# Point mutations in a minibinder against MraZ

The target is the transcriptional regulator MraZ from Actinomycetota: MLFVGAFERQLDDKGRLALPATFRNRLGEHCYLAKGQDKCVTVVPSATFEEEAEVMAARVRLGDVSRNQLRALASSAILVTLDKQGRVNVDEQLRDYAGLQLGEPVTVAGSFDRLELWSPQRFTLVNDDGTGDLAGDDQ

The starting design is an 84-residue minibinder: MSDAERRRKTLAAIRRNIRRAKNEQQREFWRRMLAEYEAHPEITTAAGFVDLFMRVFEGTPMTPRNQYVVLAQFNFVTYRYWQQ

The site centres on the target's N-terminal stretch, Leu2 to Arg9, and a neighbouring strand and loop, Thr107 to Phe112. The binder covers it with helices 3 and 4 and its C-terminal tail. All structures are computer models, and all effects on binding are predicted from them rather than measured. Each mutant is made from the running best, initially the starting design, and compared with it.

## Tyrosine 68 to tryptophan

With tyrosine 68 changed to tryptophan, the complex is predicted to hold about as before. In helix 4, the larger ring keeps the contact with target Phe112 and adds Ser111. Binder Met54, Gln67 and Leu71 lose some packing, which may offset the addition. Tyr68 stays.

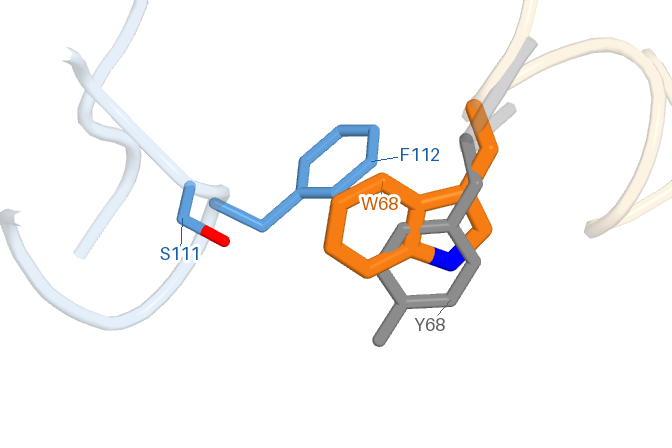
Tyrosine 68 (gray) to tryptophan (orange), with target Ser111 and Phe112 (blue). In every panel, a dashed line is a polar contact in that particular model; the discussion ignores those that don't recur across predictions.

## Phenylalanine 74 to tryptophan

Consider phenylalanine 74 to tryptophan, which greatly worsens predicted binding. Either ring reaches from helix 4 to target Val4 and Gly5, but with tryptophan the binder shifts: its Thr78 leaves target Phe7 and its Phe76 meets target Thr124. The space over the target backbone seems too tight for an indole.

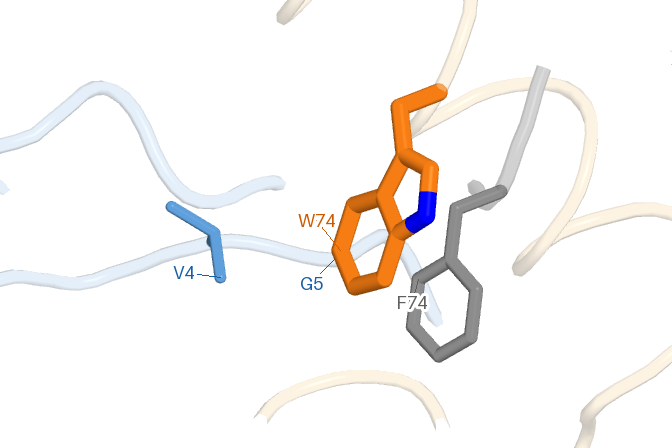
Phenylalanine 74 to tryptophan, with target Val4 and Gly5.

## Asparagine 75 to glutamine

Modelled binding deteriorates sharply after mutation of asparagine 75 to glutamine. Asn75, in helix 4, hydrogen-bonds to the backbone of target Gly5 and Gly110. Glutamine loses the Gly5 bond, and packing around target Ser111 and Phe112 thins. Its extra methylene probably puts the amide out of position to bridge these segments.

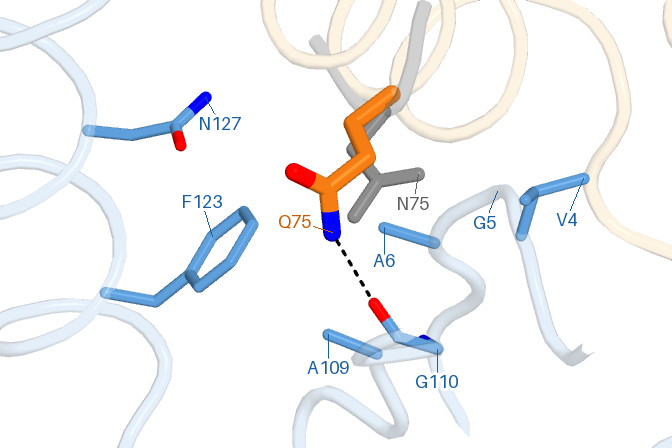
Asparagine 75 to glutamine, with target Gly5, Ala6, Gly110 and their neighbours.

## Alanine 46 to proline

After mutation of alanine 46 to proline, the predicted affinity is essentially the same. Either residue in this helix 3 position rests against target Phe7. The backbone hydrogen bond from binder Gln84 to target Arg9 disappears at no evident cost.

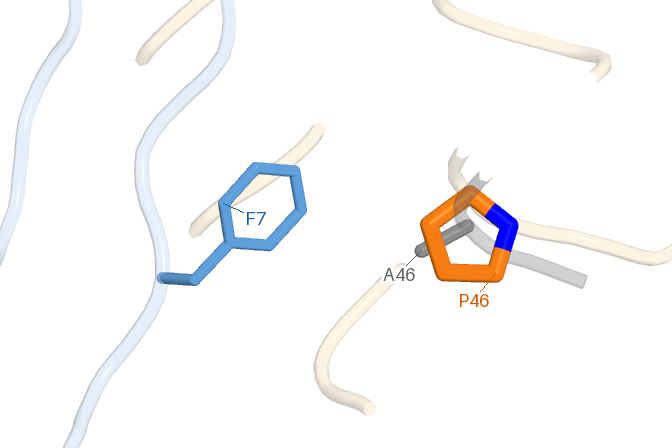
Alanine 46 to proline, beside target Phe7.

## Tyrosine 68 to histidine

For the tyrosine 68 to histidine mutant, the computed strength of binding persists. The smaller ring lies against target Phe112 as tyrosine does. Together with the tryptophan result, this suggests that ring size matters little here.

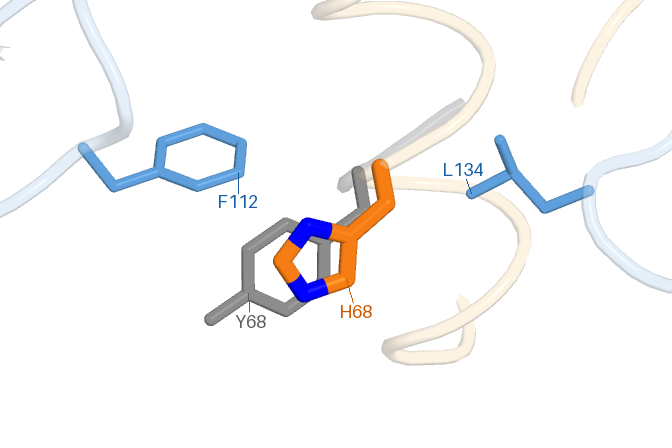
Tyrosine 68 to histidine, with target Phe112 and Leu134.

## Alanine 72 to leucine

The alanine 72 to leucine mutant is expected to bind about as tightly as the running best. Alanine, in helix 4, has no lasting contact with the target, and leucine only grazes target Asn127 and Leu134, probably burying too little surface to help.

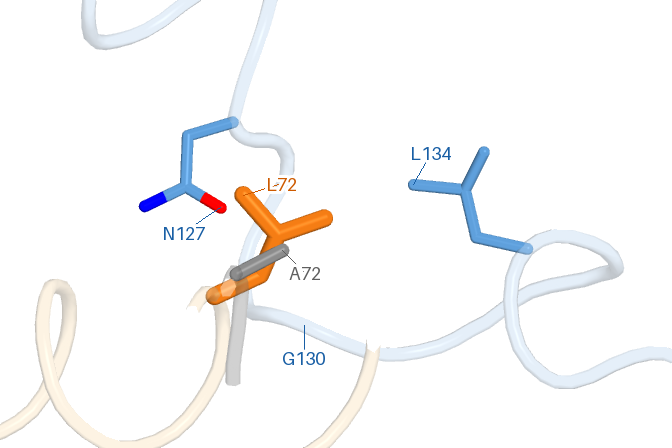
Alanine 72 to leucine, with target Asn127, Gly130 and Leu134.

## Isoleucine 14 to leucine

With isoleucine 14 changed to leucine, the modelled complex is about as stable as before. Neither side chain engages the target from helix 1, and the binder appears to accommodate either isomer.

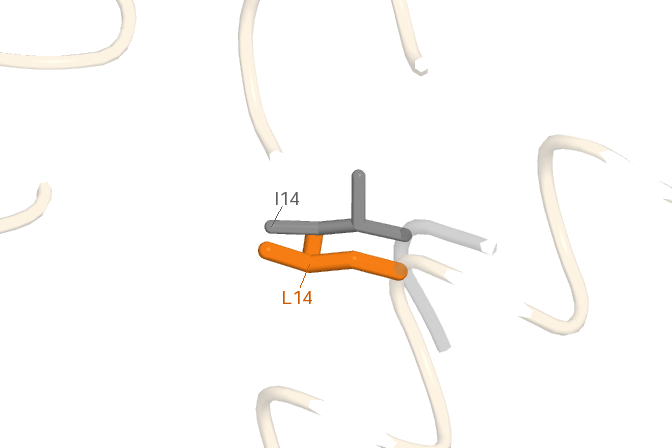
Isoleucine 14 to leucine, with no target residue close enough to draw.

## Arginine 20 to asparagine

Consider arginine 20 to asparagine, which worsens predicted binding. Arg20, in helix 1, brushes target Asp133, whereas asparagine makes no consistent contact. Loss of attraction to that acidic residue may contribute, although so faint a contact does not fully explain the result.

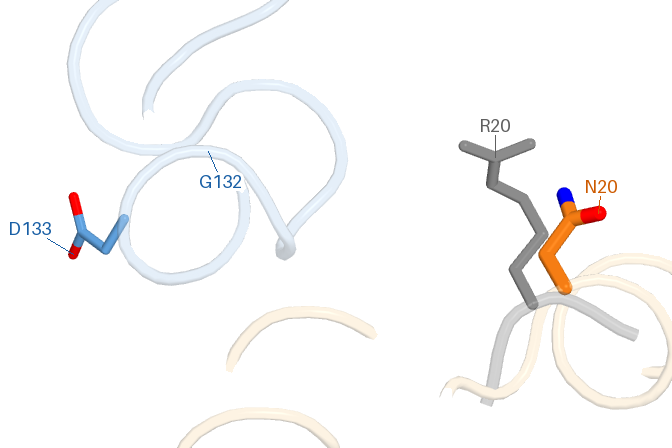
Arginine 20 to asparagine, with target Gly132 and Asp133.

## Asparagine 75 to aspartate

Computed binding deteriorates severely after mutation of asparagine 75 to aspartate. The side chain still sits against target Gly5 and Ala6 and bonds to the Gly5 backbone, but the bond to target Gly110 is gone. Aspartate matches asparagine in size yet cannot donate a hydrogen bond, and burying its charge is probably costly.

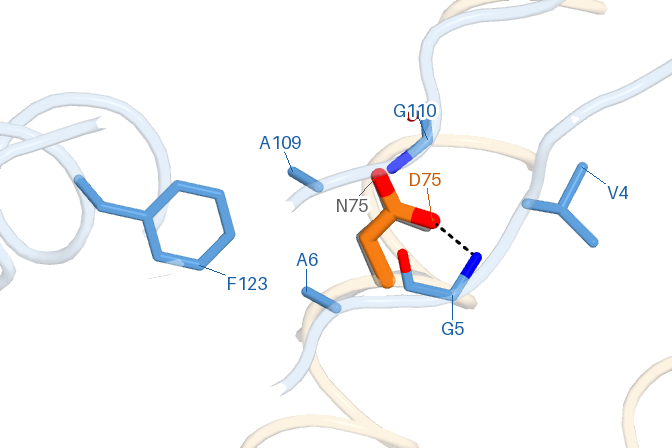
Asparagine 75 to aspartate, with target Gly5, Ala6, Gly110 and nearby residues.

## Methionine 54 to isoleucine

After mutation of methionine 54 to isoleucine, the predicted affinity is much higher. Both residues reach from helix 3 to target Leu2 and Val4, and binder Val50 now meets Val4 too. The branched, less flexible isoleucine may fit this hydrophobic patch more snugly. This mutant becomes the running best.

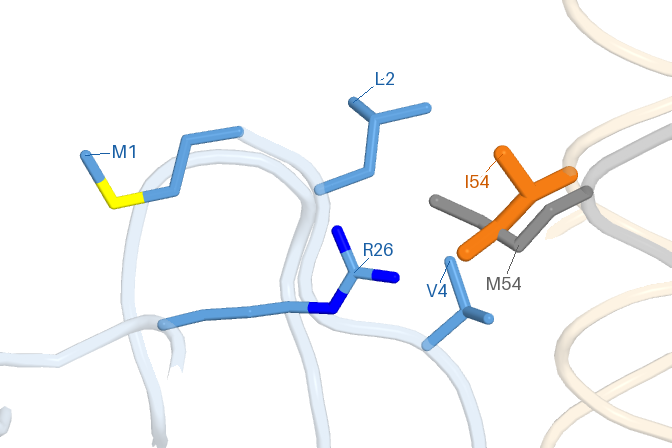
Methionine 54 to isoleucine, with target Met1, Leu2, Val4 and Arg26.

## Alanine 46 to threonine

For the alanine 46 to threonine mutant, the predicted strength of binding holds. Threonine keeps alanine's contact with target Phe7. Binder Tyr79 also reaches Phe7 while binder Val50 leaves target Val4, changes that may balance.

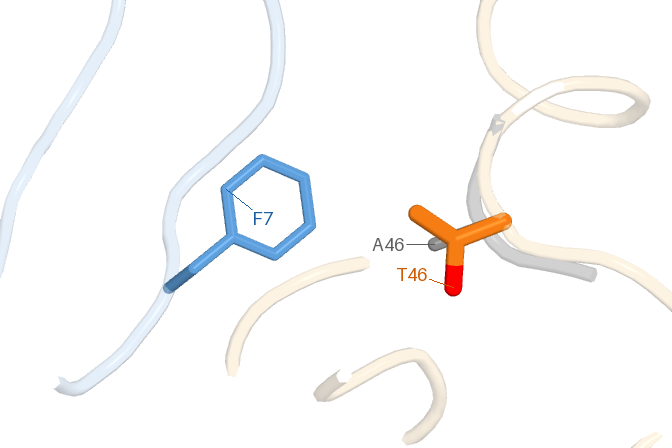
Alanine 46 to threonine, beside target Phe7.

## Alanine 46 to methionine

The alanine 46 to methionine mutant is modelled as binding about as tightly as the running best. Methionine still touches target Phe7, but the binder moves. Its Thr78 loses target Phe7, its Tyr79 loses packing and backbone pairing with target Ala6, and its Phe76 gains target Asp128. These contacts do not readily explain the unchanged outcome. Ala46 stays.

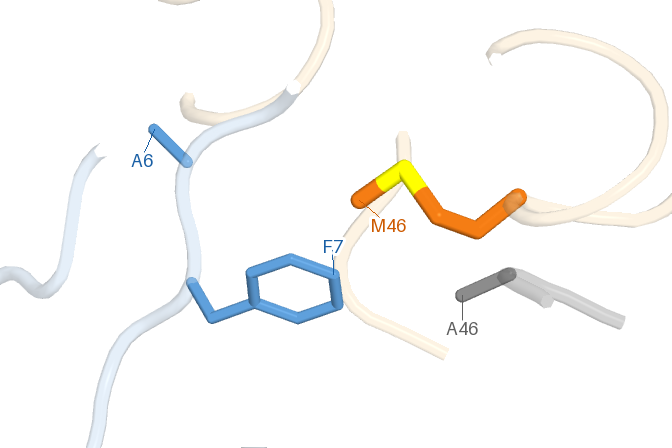
Alanine 46 to methionine, with target Ala6 and Phe7.

## Isoleucine 14 to leucine, alongside Ile54

When isoleucine 14 becomes leucine in the Ile54 binder, the predicted stability of the complex stays much the same. Position 14 remains off the interface. Binder Val50 trades target Val4 for Phe7 without apparent consequence.

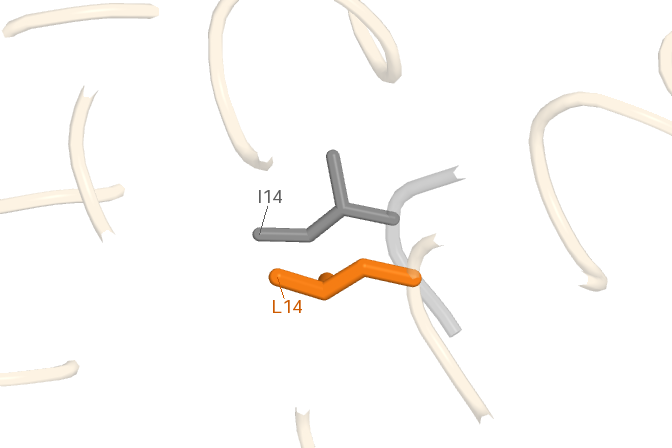
Isoleucine 14 to leucine, with no target residue within drawing range.

## Isoleucine 54 to valine

Consider isoleucine 54 to valine, which is expected to weaken binding. Valine keeps target Leu2 but no longer reaches Val4. The binder shifts, and its Val50 also parts from Val4. Since methionine and valine both trail isoleucine, the position appears to need branching and sufficient reach together.

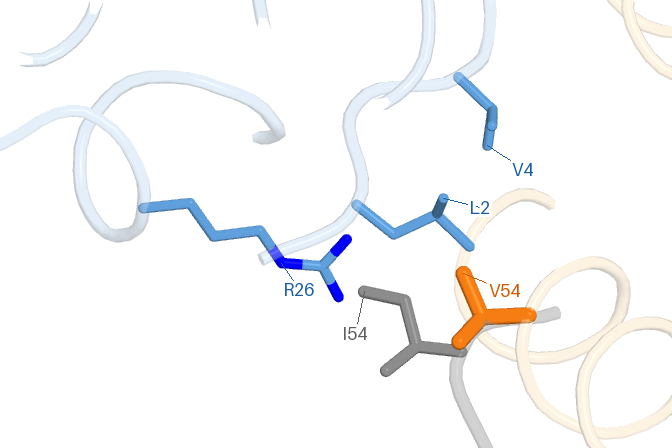
Isoleucine 54 to valine, with target Leu2, Val4 and Arg26.

## Leucine 71 to glycine

Predicted binding remains comparable after mutation of leucine 71 to glycine. Leucine, in helix 4, lies against target Val4, Ser111 and Phe112, whereas glycine only skims Phe112. Binder Val50, Gln67 and Tyr68 lose packing as well. The contacts do not explain why these losses are tolerated, and Leu71 is kept.

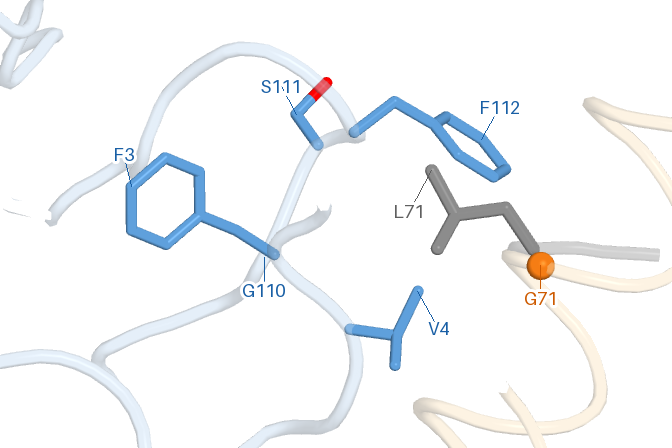
Leucine 71 to glycine, with target residues including Val4, Ser111 and Phe112.

## Lysine 9 to glutamate

After mutation of lysine 9 to glutamate, the computed affinity is about the same. Neither residue holds a contact with the target from helix 1, which probably explains why the charge can be reversed. The binder does settle differently, bringing its Arg20 against target Thr131.

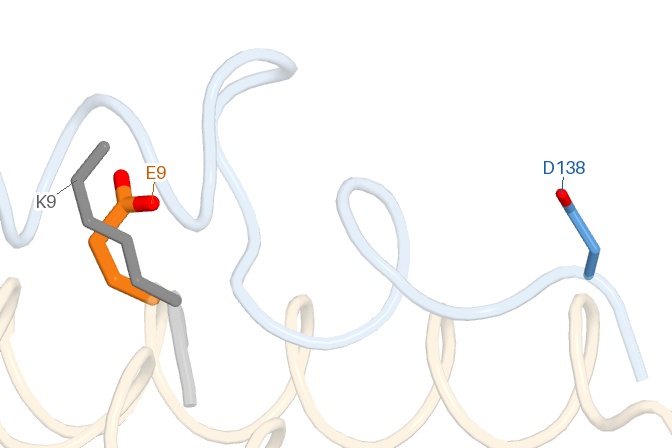
Lysine 9 to glutamate, with target Asp138.

## Valine 50 to glutamine

For the valine 50 to glutamine mutant, the predicted strength of binding grows. Valine, in helix 3, touches only target Val4. Glutamine extends that packing to target Phe7 and Thr22, and hydrogen-bonds to Thr22 and the Val4 backbone. Its length and amide apparently satisfy polar groups that valine cannot. This mutant, carrying Gln50 and Ile54, becomes the running best.

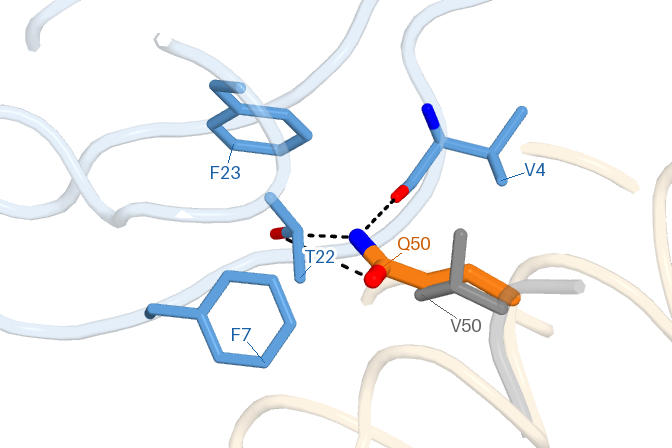
Valine 50 to glutamine, with target Val4, Phe7, Thr22 and Phe23.

## Tyrosine 79 to valine

The tyrosine 79 to valine mutant is predicted to bind about as tightly as the running best. This helix 4 position gives up hydrogen bonds to target Glu8 and Thr107 and packing against Thr107 and Phe123, but keeps its backbone pairing and packing with target Ala6. The backbone may matter more than the ring, or a new salt bridge between binder Arg20 and target Asp133 may compensate. Tyr79 stays.

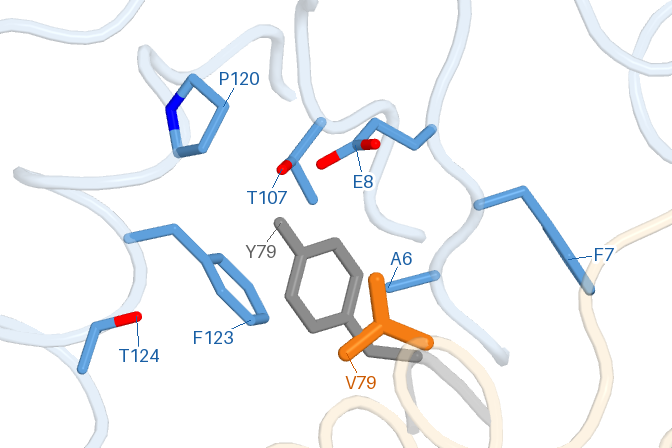
Tyrosine 79 to valine, with target residues including Ala6, Glu8, Thr107 and Phe123.

## Phenylalanine 74 to tyrosine

Owing to the mutation of phenylalanine 74 to tyrosine, the modelled complex weakens greatly. The ring still covers target Val4 and Gly5, but binder Gln50 loses its packing against target Phe7 and its hydrogen bond to Thr22. The added hydroxyl may crowd the glutamine. As with tryptophan, a larger, more polar ring seems to fit poorly.

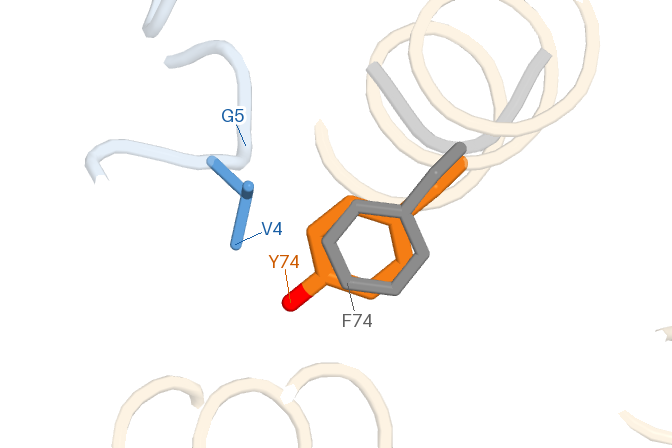
Phenylalanine 74 to tyrosine, with target Val4 and Gly5.

## Valine 50 to glutamine with methionine 54 to isoleucine

The best design overall carries these two mutations and is predicted to bind far better than the start: MSDAERRRKTLAAIRRNIRRAKNEQQREFWRRMLAEYEAHPEITTAAGFQDLFIRVFEGTPMTPRNQYVVLAQFNFVTYRYWQQ

Its model also shows a salt bridge between binder Asp51 and target Arg26, whose contribution no mutant isolates.

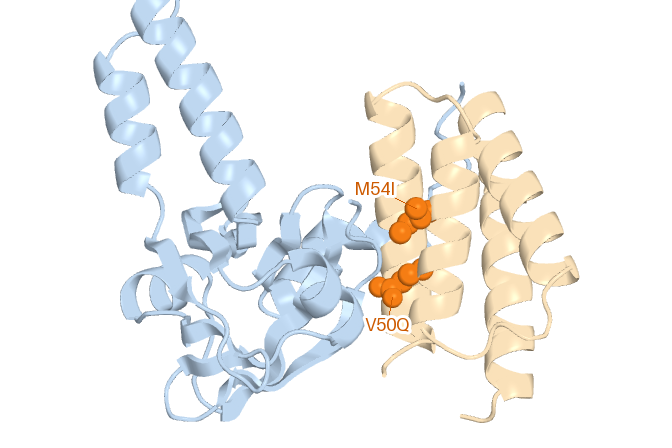
The final complex, with the target pale blue, the binder pale orange, and binder Gln50 and Ile54 as orange spheres.

The predictions favor a binder fitted closely around target Val4 and Gly5. In helix 4, that means phenylalanine at 74 and asparagine at 75, whose short amide bridges the backbone of target Gly5 and Gly110. In helix 3, it means isoleucine at 54 against target Leu2 and Val4, and glutamine at 50 to bond with target Val4 and Thr22. Arginine is preferred to asparagine at binder position 20, possibly for its charge.

Binder positions 9, 14, 46, 68, 71, 72 and 79 tolerate the individual substitutions tried, without predicted gain. The changes to avoid are a larger or more polar ring at 74, a longer or negatively charged side chain at 75, and either a shorter or an unbranched hydrophobic side chain at 54.